A nanobody against bacterial holo-[acyl-carrier-protein] synthase

Target sequence: MVGIDIVDISRIGDVVKKYGDKFLSRVFTQQELEYAGKKRRMYESLAGRFAAKEAFIKAYGKRVGWREIEIIQRGGKPSIQCRGRLYEDVSISHERAYAVAVVMIGKGE

Starting nanobody: EVQLVESGGGLVQTGDSLRLSCAASGSISSSAAYAWFRQAPGKQRELVARVILGKYTFYADFAKVRFTISRDTAKQTVYLQMSSLRPEDTAVYYCAVEEGIYDYWGQGTQVTVSS

The two are predicted to dock like this:
Amino acid sequence: MVGIDIVDISRIGDVVKKYGDKFLSRVFTQQELEYAGKKRRMYESLAGRFAAKEAFIKAYGKRVGWREIEIIQRGGKPSIQCRGRLYEDVSISHERAYAVAVVMIGKGE
Amino acid sequence: EVQLVESGGGLVQTGDSLRLSCAASGSISSSAAYAWFRQAPGKQRELVARVILGKYTFYADFAKVRFTISRDTAKQTVYLQMSSLRPEDTAVYYCAVEEGIYDYWGQGTQVTVSS
């Protein structure tokens, strides 16, 4: 199953302005915030992770919470950890204003 | 238009402390991310510390123990308190503000730590 999502990076900033830490703590794990906070452009990194979570939800086809989906970095490549399983077919890309993510979940995952 | 002015750099000795300041002018969203980066000669610019929402702080591994980032929200000013300085901390230190897709950078302030 394939999921794709595109996120306007500026919209992440708008949501943080409106909801503050309620948004950040509801959507992202502490490890995701720590990783993004060390990147050159934090909101670009957060937008990519948000897009990856949205793409995963579309591909997963089951009800799942935001923080149950964790984007992790291994050797410069993103993967998703969810409910004790690792999903490696994940790609995240950025263009200046947008982040896009693609997730593929194989049969039986 | 956002403009950033750093101050507080200079020549110090190993073991000294130094406080860098960065004042931002113009209108800045409360969600903006304030950061300090540094660049030593011949090296890539690297994150030192970041703060968002006045309370979420992030540090590079080399800075976690010795440096503290903080904000004065009333003055739109971000600080970097540096302690136990070492020669390897010698660099130009840059203030940066990330707001939406825009990055704003100061001109940098030189910190030189002698043996």

The site on the synthase was mostly helical. It included the target's hydrophobic V16, L24, L33, M42 and Y43, its acidic D21, and a basic stretch from K38 to R41. The starting nanobody met this surface with all three CDRs and several framework residues. Numbering is sequential along each chain and follows no antibody scheme, and every substitution was in the binder.

The structures and binding effects described here were all computed, and none was measured. Each trial was compared with the parent sequence, meaning the best design up to that point.

1. Relative to the parent sequence, D103E in CDR3 was predicted to favor complex formation. The aspartate had packed against target R41 and formed a salt bridge with it. Glutamate kept the packing but paired with target R40, so its extra methylene probably let the same charge reach a better-placed partner. E103 was carried forward.

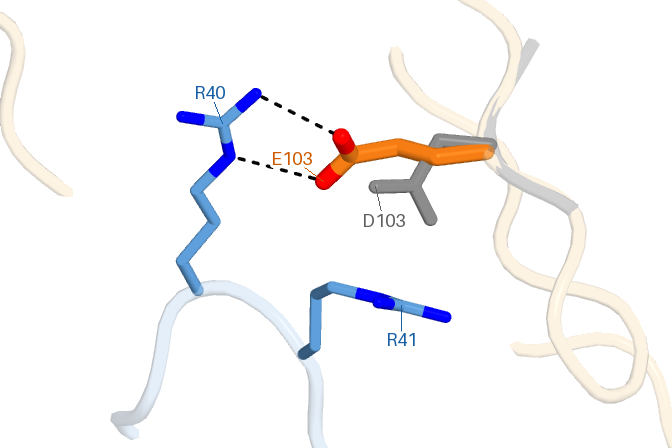
D103E beside target R40 and R41, with the old side chain in gray, the new one in orange and the target residues in blue. These views use one predicted model apiece and draw its polar contacts as dashes; the text follows the consensus of the predictions, so the two can differ.

2. For I52L in CDR2, the predicted effect on binding was favorable. Both isomers lay against target M42, and binder E103 lost its packing on target R41, so the contacts did not explain the gain. Moving the branch away from the backbone may simply have eased the fit. L52 was kept.

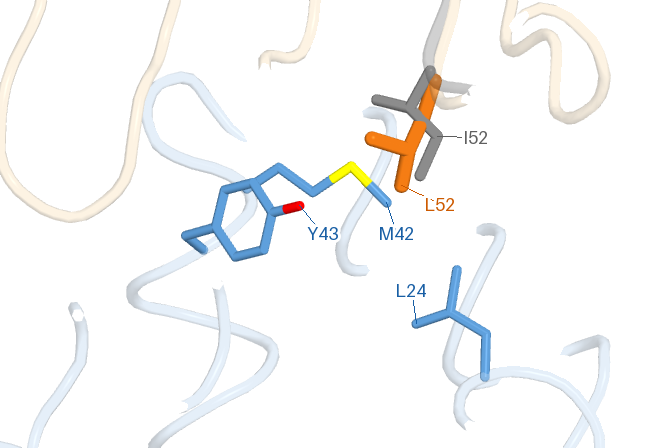
I52L with target L24, M42 and Y43.

3. With F58Y in CDR2, the modelled interface was worse than that of the parent sequence. Tyrosine covered the same target residues as phenylalanine, L33, E34, G37 and M42, but the salt bridge from binder D61 to target K38 disappeared. The added hydroxyl may have been awkward to accommodate, and F58 stayed.

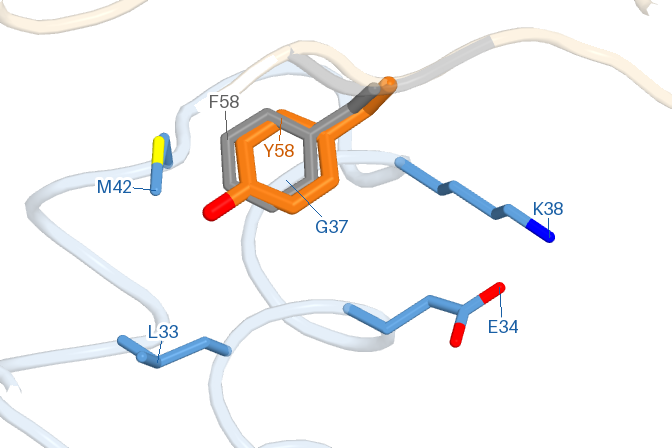
F58Y with target L33, E34, G37, K38 and M42.

4. F58P was predicted to disfavor complex formation strongly. Of the patch under the phenyl ring, proline reached only target G37, and binder Y56 lost a hydrogen bond that it made to target D21 in the parent sequence. Proline offers less surface and has no backbone NH, so it may also have distorted the strand.

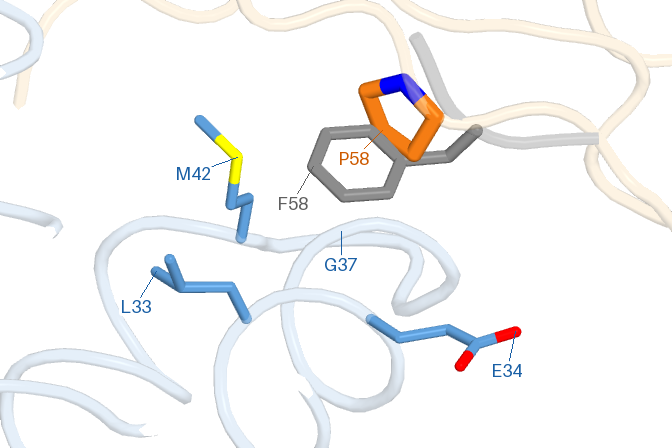
F58P with target L33, E34, G37 and M42.

5. The computed verdict on F58V was unfavorable. Valine still touched target E34 and G37 and picked up K38, but it gave up L33 and M42. The short, branched side chain apparently could not span the distance to the hydrophobic part of the patch.

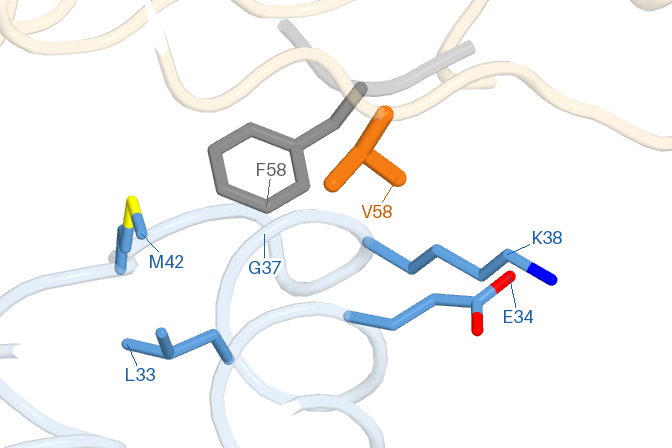
F58V with target L33, E34, G37, K38 and M42.

6. Combining S31G in CDR1 with R50S, L53P and F58H in CDR2 gave a far worse predicted interface. The nanobody could not be placed reliably, so there were no new contacts to interpret. In the parent sequence, S31 had hydrogen-bonded to target G13 and Y43, and R50 to the backbone of target G37, K39 and R40. L53 had rested on target V16 and G20, and F58 on its patch around target G37. Too much changed at once to blame any one substitution.

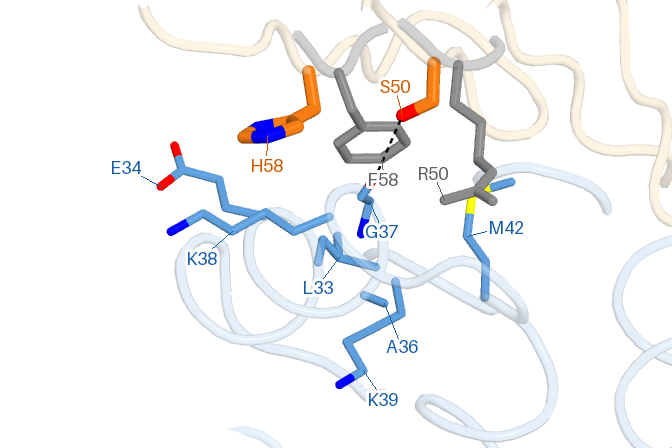
R50S and F58H with target L33, E34, G37, K39 and M42 among the residues drawn.

7. G100D in CDR3 seemed to leave predicted complex formation unaffected. Glycine had only grazed target I9 and Y43, whereas aspartate leaned on target S10. There was evidently room for a side chain, but the carboxylate found no salt bridge, and the parent sequence stood.

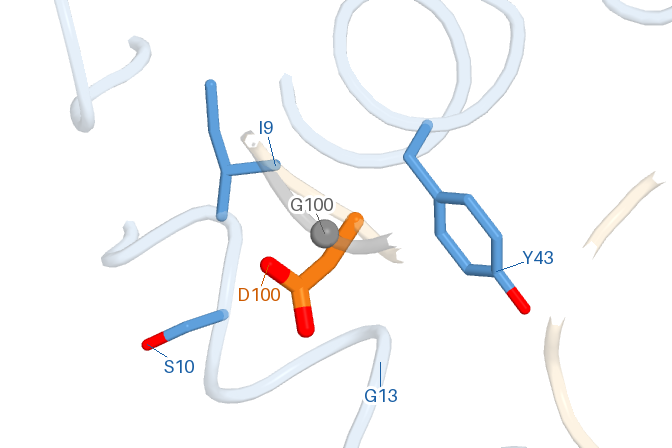
G100D with target I9, S10, G13 and Y43.

8. For S30Q in CDR1, K55S and Y56W in CDR2, and E103D in CDR3, the binding prediction was strongly unfavorable. S30 had brushed target K17, while glutamine made no lasting contact. S55 replaced the lysine's packing and salt bridge to target D21 with a hydrogen bond. W56 still covered target D21, L24 and L33 but lacked the tyrosine's hydrogen bond to D21, and the acid at 103 moved from target R40 back to R41. Weaker polar pairing around target D21 could have added to the cost of reversing trial 1, but the effects were not separable.

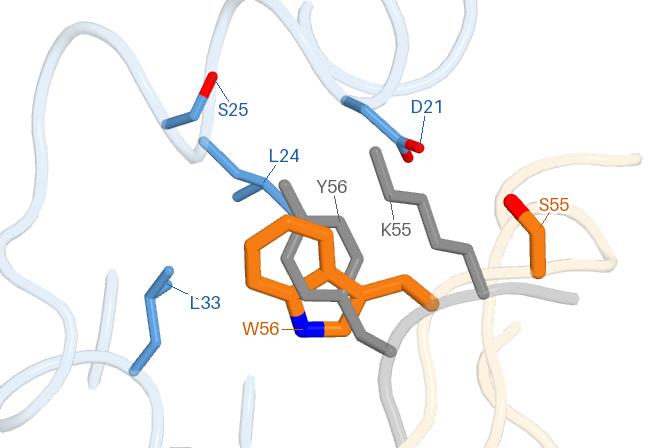
Y56W and K55S with target D21, L24, S25 and L33.

9. The modelled interface for L52I and L53G in CDR2, with E98D and E103D in CDR3, was far worse than that of the parent sequence. I52 reached target V16 and L24 as well as M42, but G53 gave up the leucine's hold on target V16 and G20. D98 kept the hydrogen bonds to the backbone of target M42 and Y43 while losing its packing on M42, and D103 still paired with target R40.

Elsewhere, binder S30 gained a hydrogen bond to target K17, but binder F37 and R50 both lost their contacts with target R40. Removing the L53 side chain and undoing two earlier gains were plausible causes, though neither was isolated here.

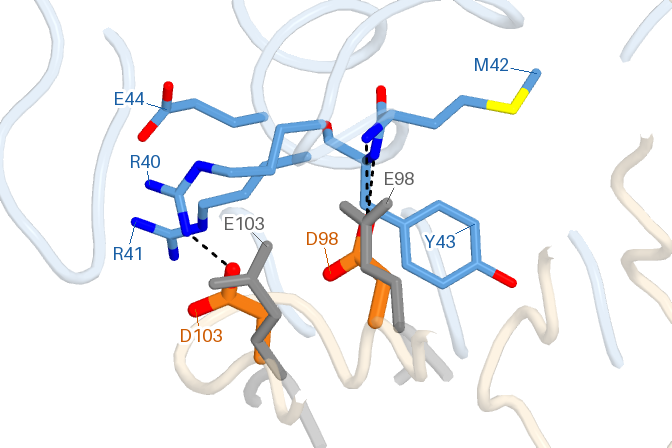
E98D and E103D with target R40, R41, M42, Y43 and E44.

10. Relative to the parent sequence, E98Y was predicted to disfavor complex formation by a wide margin. Glutamate had lain along target R41, M42 and Y43, hydrogen-bonding to the backbone of the last two. Tyrosine bonded only to the backbone of target R40, and binder S31 and L53 both came away from target V16. A carboxylate suits exposed backbone NH groups at the start of a helix, and the bulky neutral ring probably could not fill that role.

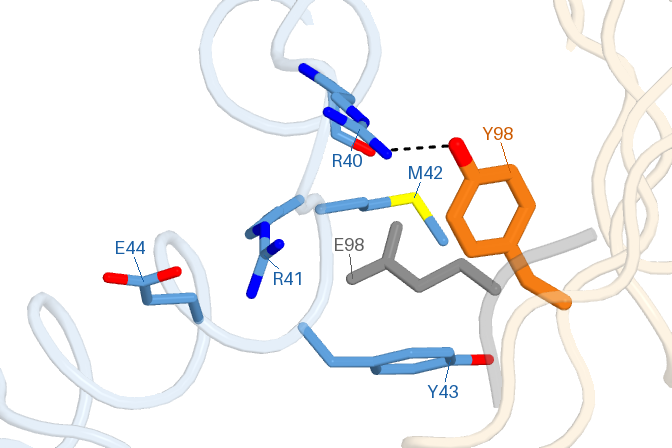
E98Y with target R40, R41, M42, Y43 and E44.

11. The computed verdict on G100S was neutral. Like aspartate, serine rested on target S10, where glycine had only skimmed target I9 and Y43. That contact appeared to bring little net benefit, and the substitution was not kept.

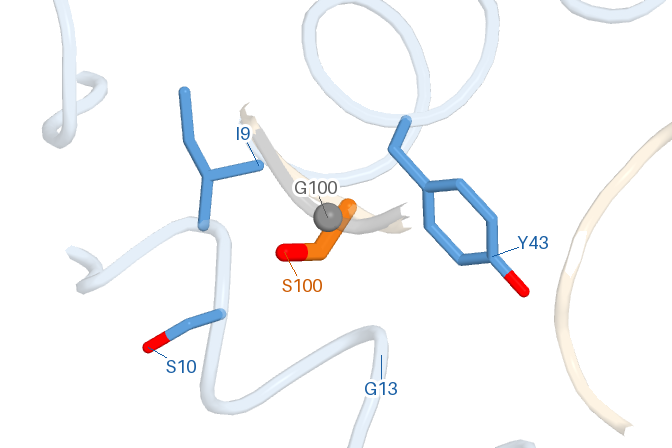
G100S with target I9, S10, G13 and Y43.

12. With Y34I in CDR1, L52F in CDR2, and Y102N and E103D in CDR3, the predicted interface was about equal to that of the parent sequence. Positions 34 and 102 had no persistent target contact before or after. F52 spread beyond target M42 onto V16, L24 and Y43, but D103 lost the salt bridge to target R40, and binder R45 came close to that same positive charge. Extra hydrophobic packing may have offset poorer electrostatics. None of these changes was retained.

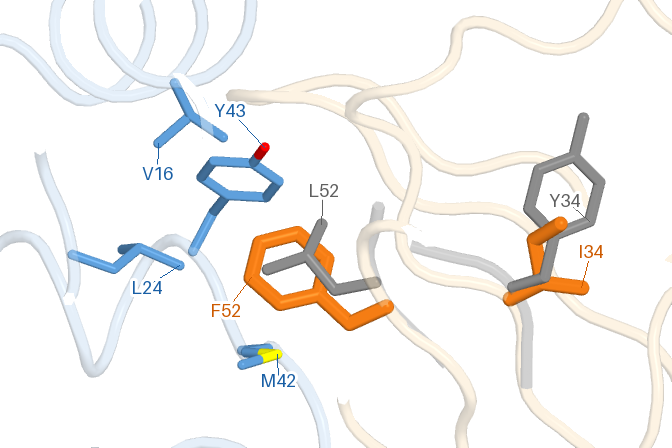
L52F and Y34I with target V16, L24, M42 and Y43.

13. F58L was expected to weaken complex formation greatly. Leucine kept target E34 and G37 but missed L33 and M42. Contacts shifted elsewhere too: binder K55 lost its salt bridge to target D21 and binder S31 left target V16, while new ones included binder W105 on target R40. Hydrophobicity alone was apparently no replacement for the flat ring.

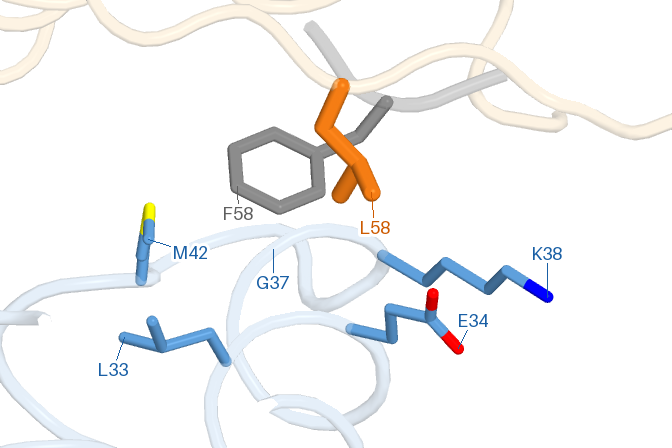
F58L with target L33, E34, G37, K38 and M42.

14. For S30V in CDR1, the binding prediction was neutral. Serine had made only glancing contact with target K17, and valine found no regular partner, as might be expected at the rim of an interface. S30 stayed.

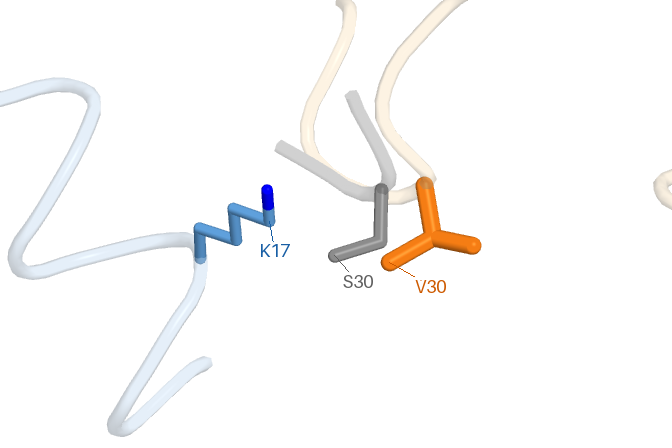
S30V with target K17.

15. The modelled interface for F58M was worse than that of the parent sequence. Methionine reached target G37 and M42 but left L33 and E34 uncovered. A flexible chain, it seemed, could serve one side of a patch that the ring had spanned.

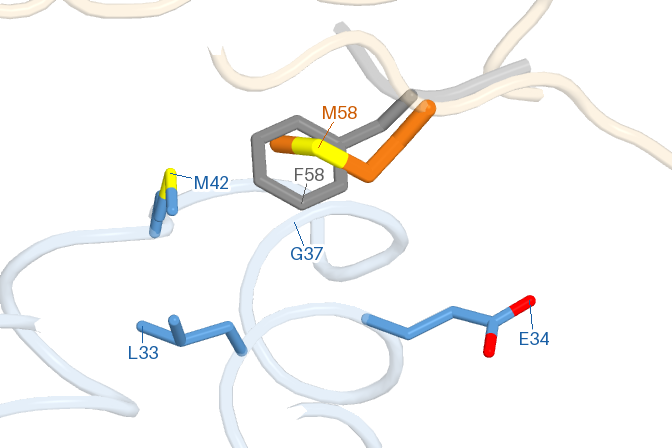
F58M with target L33, E34, G37 and M42.

16. Together, G54K and K55S in CDR2 and E98D and G100A in CDR3 were predicted to favor complex formation. Position 54 had no stable target contact either way, and S55 gave up the salt bridge to target D21. D98 no longer packed against target M42 but preserved the hydrogen bonds to the backbone of M42 and Y43.

A100 settled onto target I9 and Y43, which glycine had hardly reached, and its backbone hydrogen-bonded to target R41. Binder I101 also gained packing on target S10, and binder E103 on target R41. A methyl group seating CDR3 more snugly was an attractive explanation, but G100A was never tested alone. All four substitutions were carried forward.

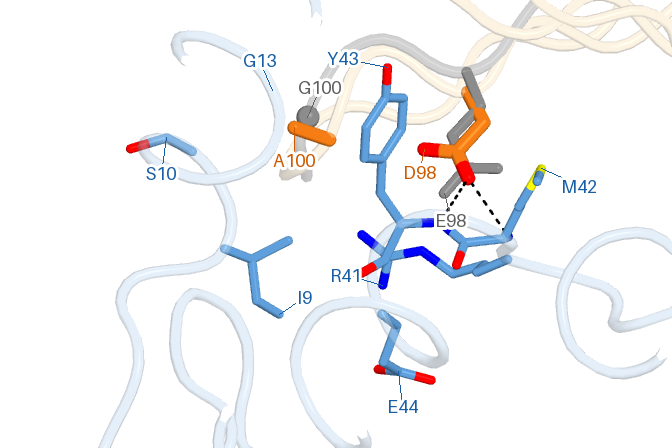
E98D and G100A with target I9, S10, R41, M42 and Y43 among the residues drawn.

17. The computed verdict on I101L in CDR3 was neutral. Leucine kept the backbone hydrogen bond to target R41 and the contact with target A97, while losing target I9 and S10. That part of the isoleucine's packing seemed dispensable, but with nothing gained, I101 stayed.

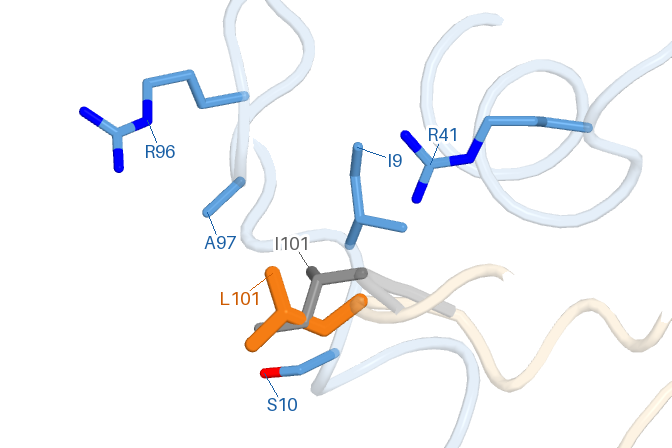
I101L with target I9, S10, R41, R96 and A97.

The best design was that of trial 16, which carried I52L, G54K, K55S, E98D, G100A and D103E. It was predicted to bind far better than the starting nanobody, and its interface was modelled with confidence.

Final nanobody: EVQLVESGGGLVQTGDSLRLSCAASGSISSSAAYAWFRQAPGKQRELVARVLLKSYTFYADFAKVRFTISRDTAKQTVYLQMSSLRPEDTAVYYCAVDEAIYEYWGQGTQVTVSS

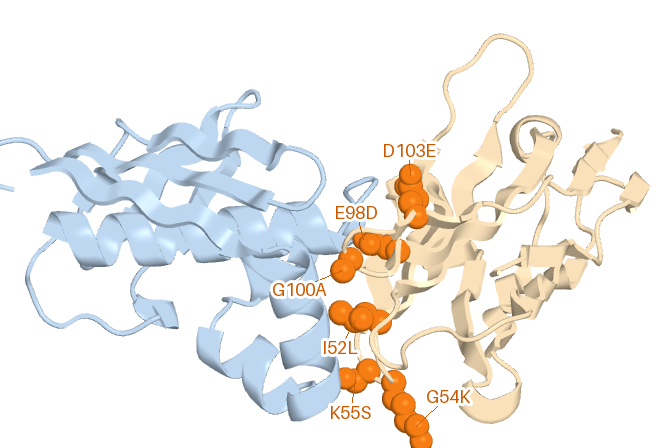
The whole final complex, with the target in pale blue, the binder in pale orange and the side chains that differ from the start as orange spheres.

Against this target, the predictions favored phenylalanine at binder position 58, spanning target L33, E34, G37 and M42, and a carboxylate at 98 facing the backbone of target M42 and Y43. They preferred leucine to isoleucine at 52, against target M42, and glutamate to aspartate at 103, beside target R40 and R41. Alanine at 100 fitted against target I9 and Y43, though its support came only from a combined change.

Binder S31, R50, L53 and Y56 supplied further hydrogen bonds and packing. They were altered only in combinations, all of which fared badly, so keeping them was the cautious reading. Binder positions 30 and 101 tolerated the single changes tried, and the best design did without a salt bridge from 55. What the predictions argued against most clearly was tyrosine in place of the acid at 98, and any of the replacements tried for F58, above all proline and leucine.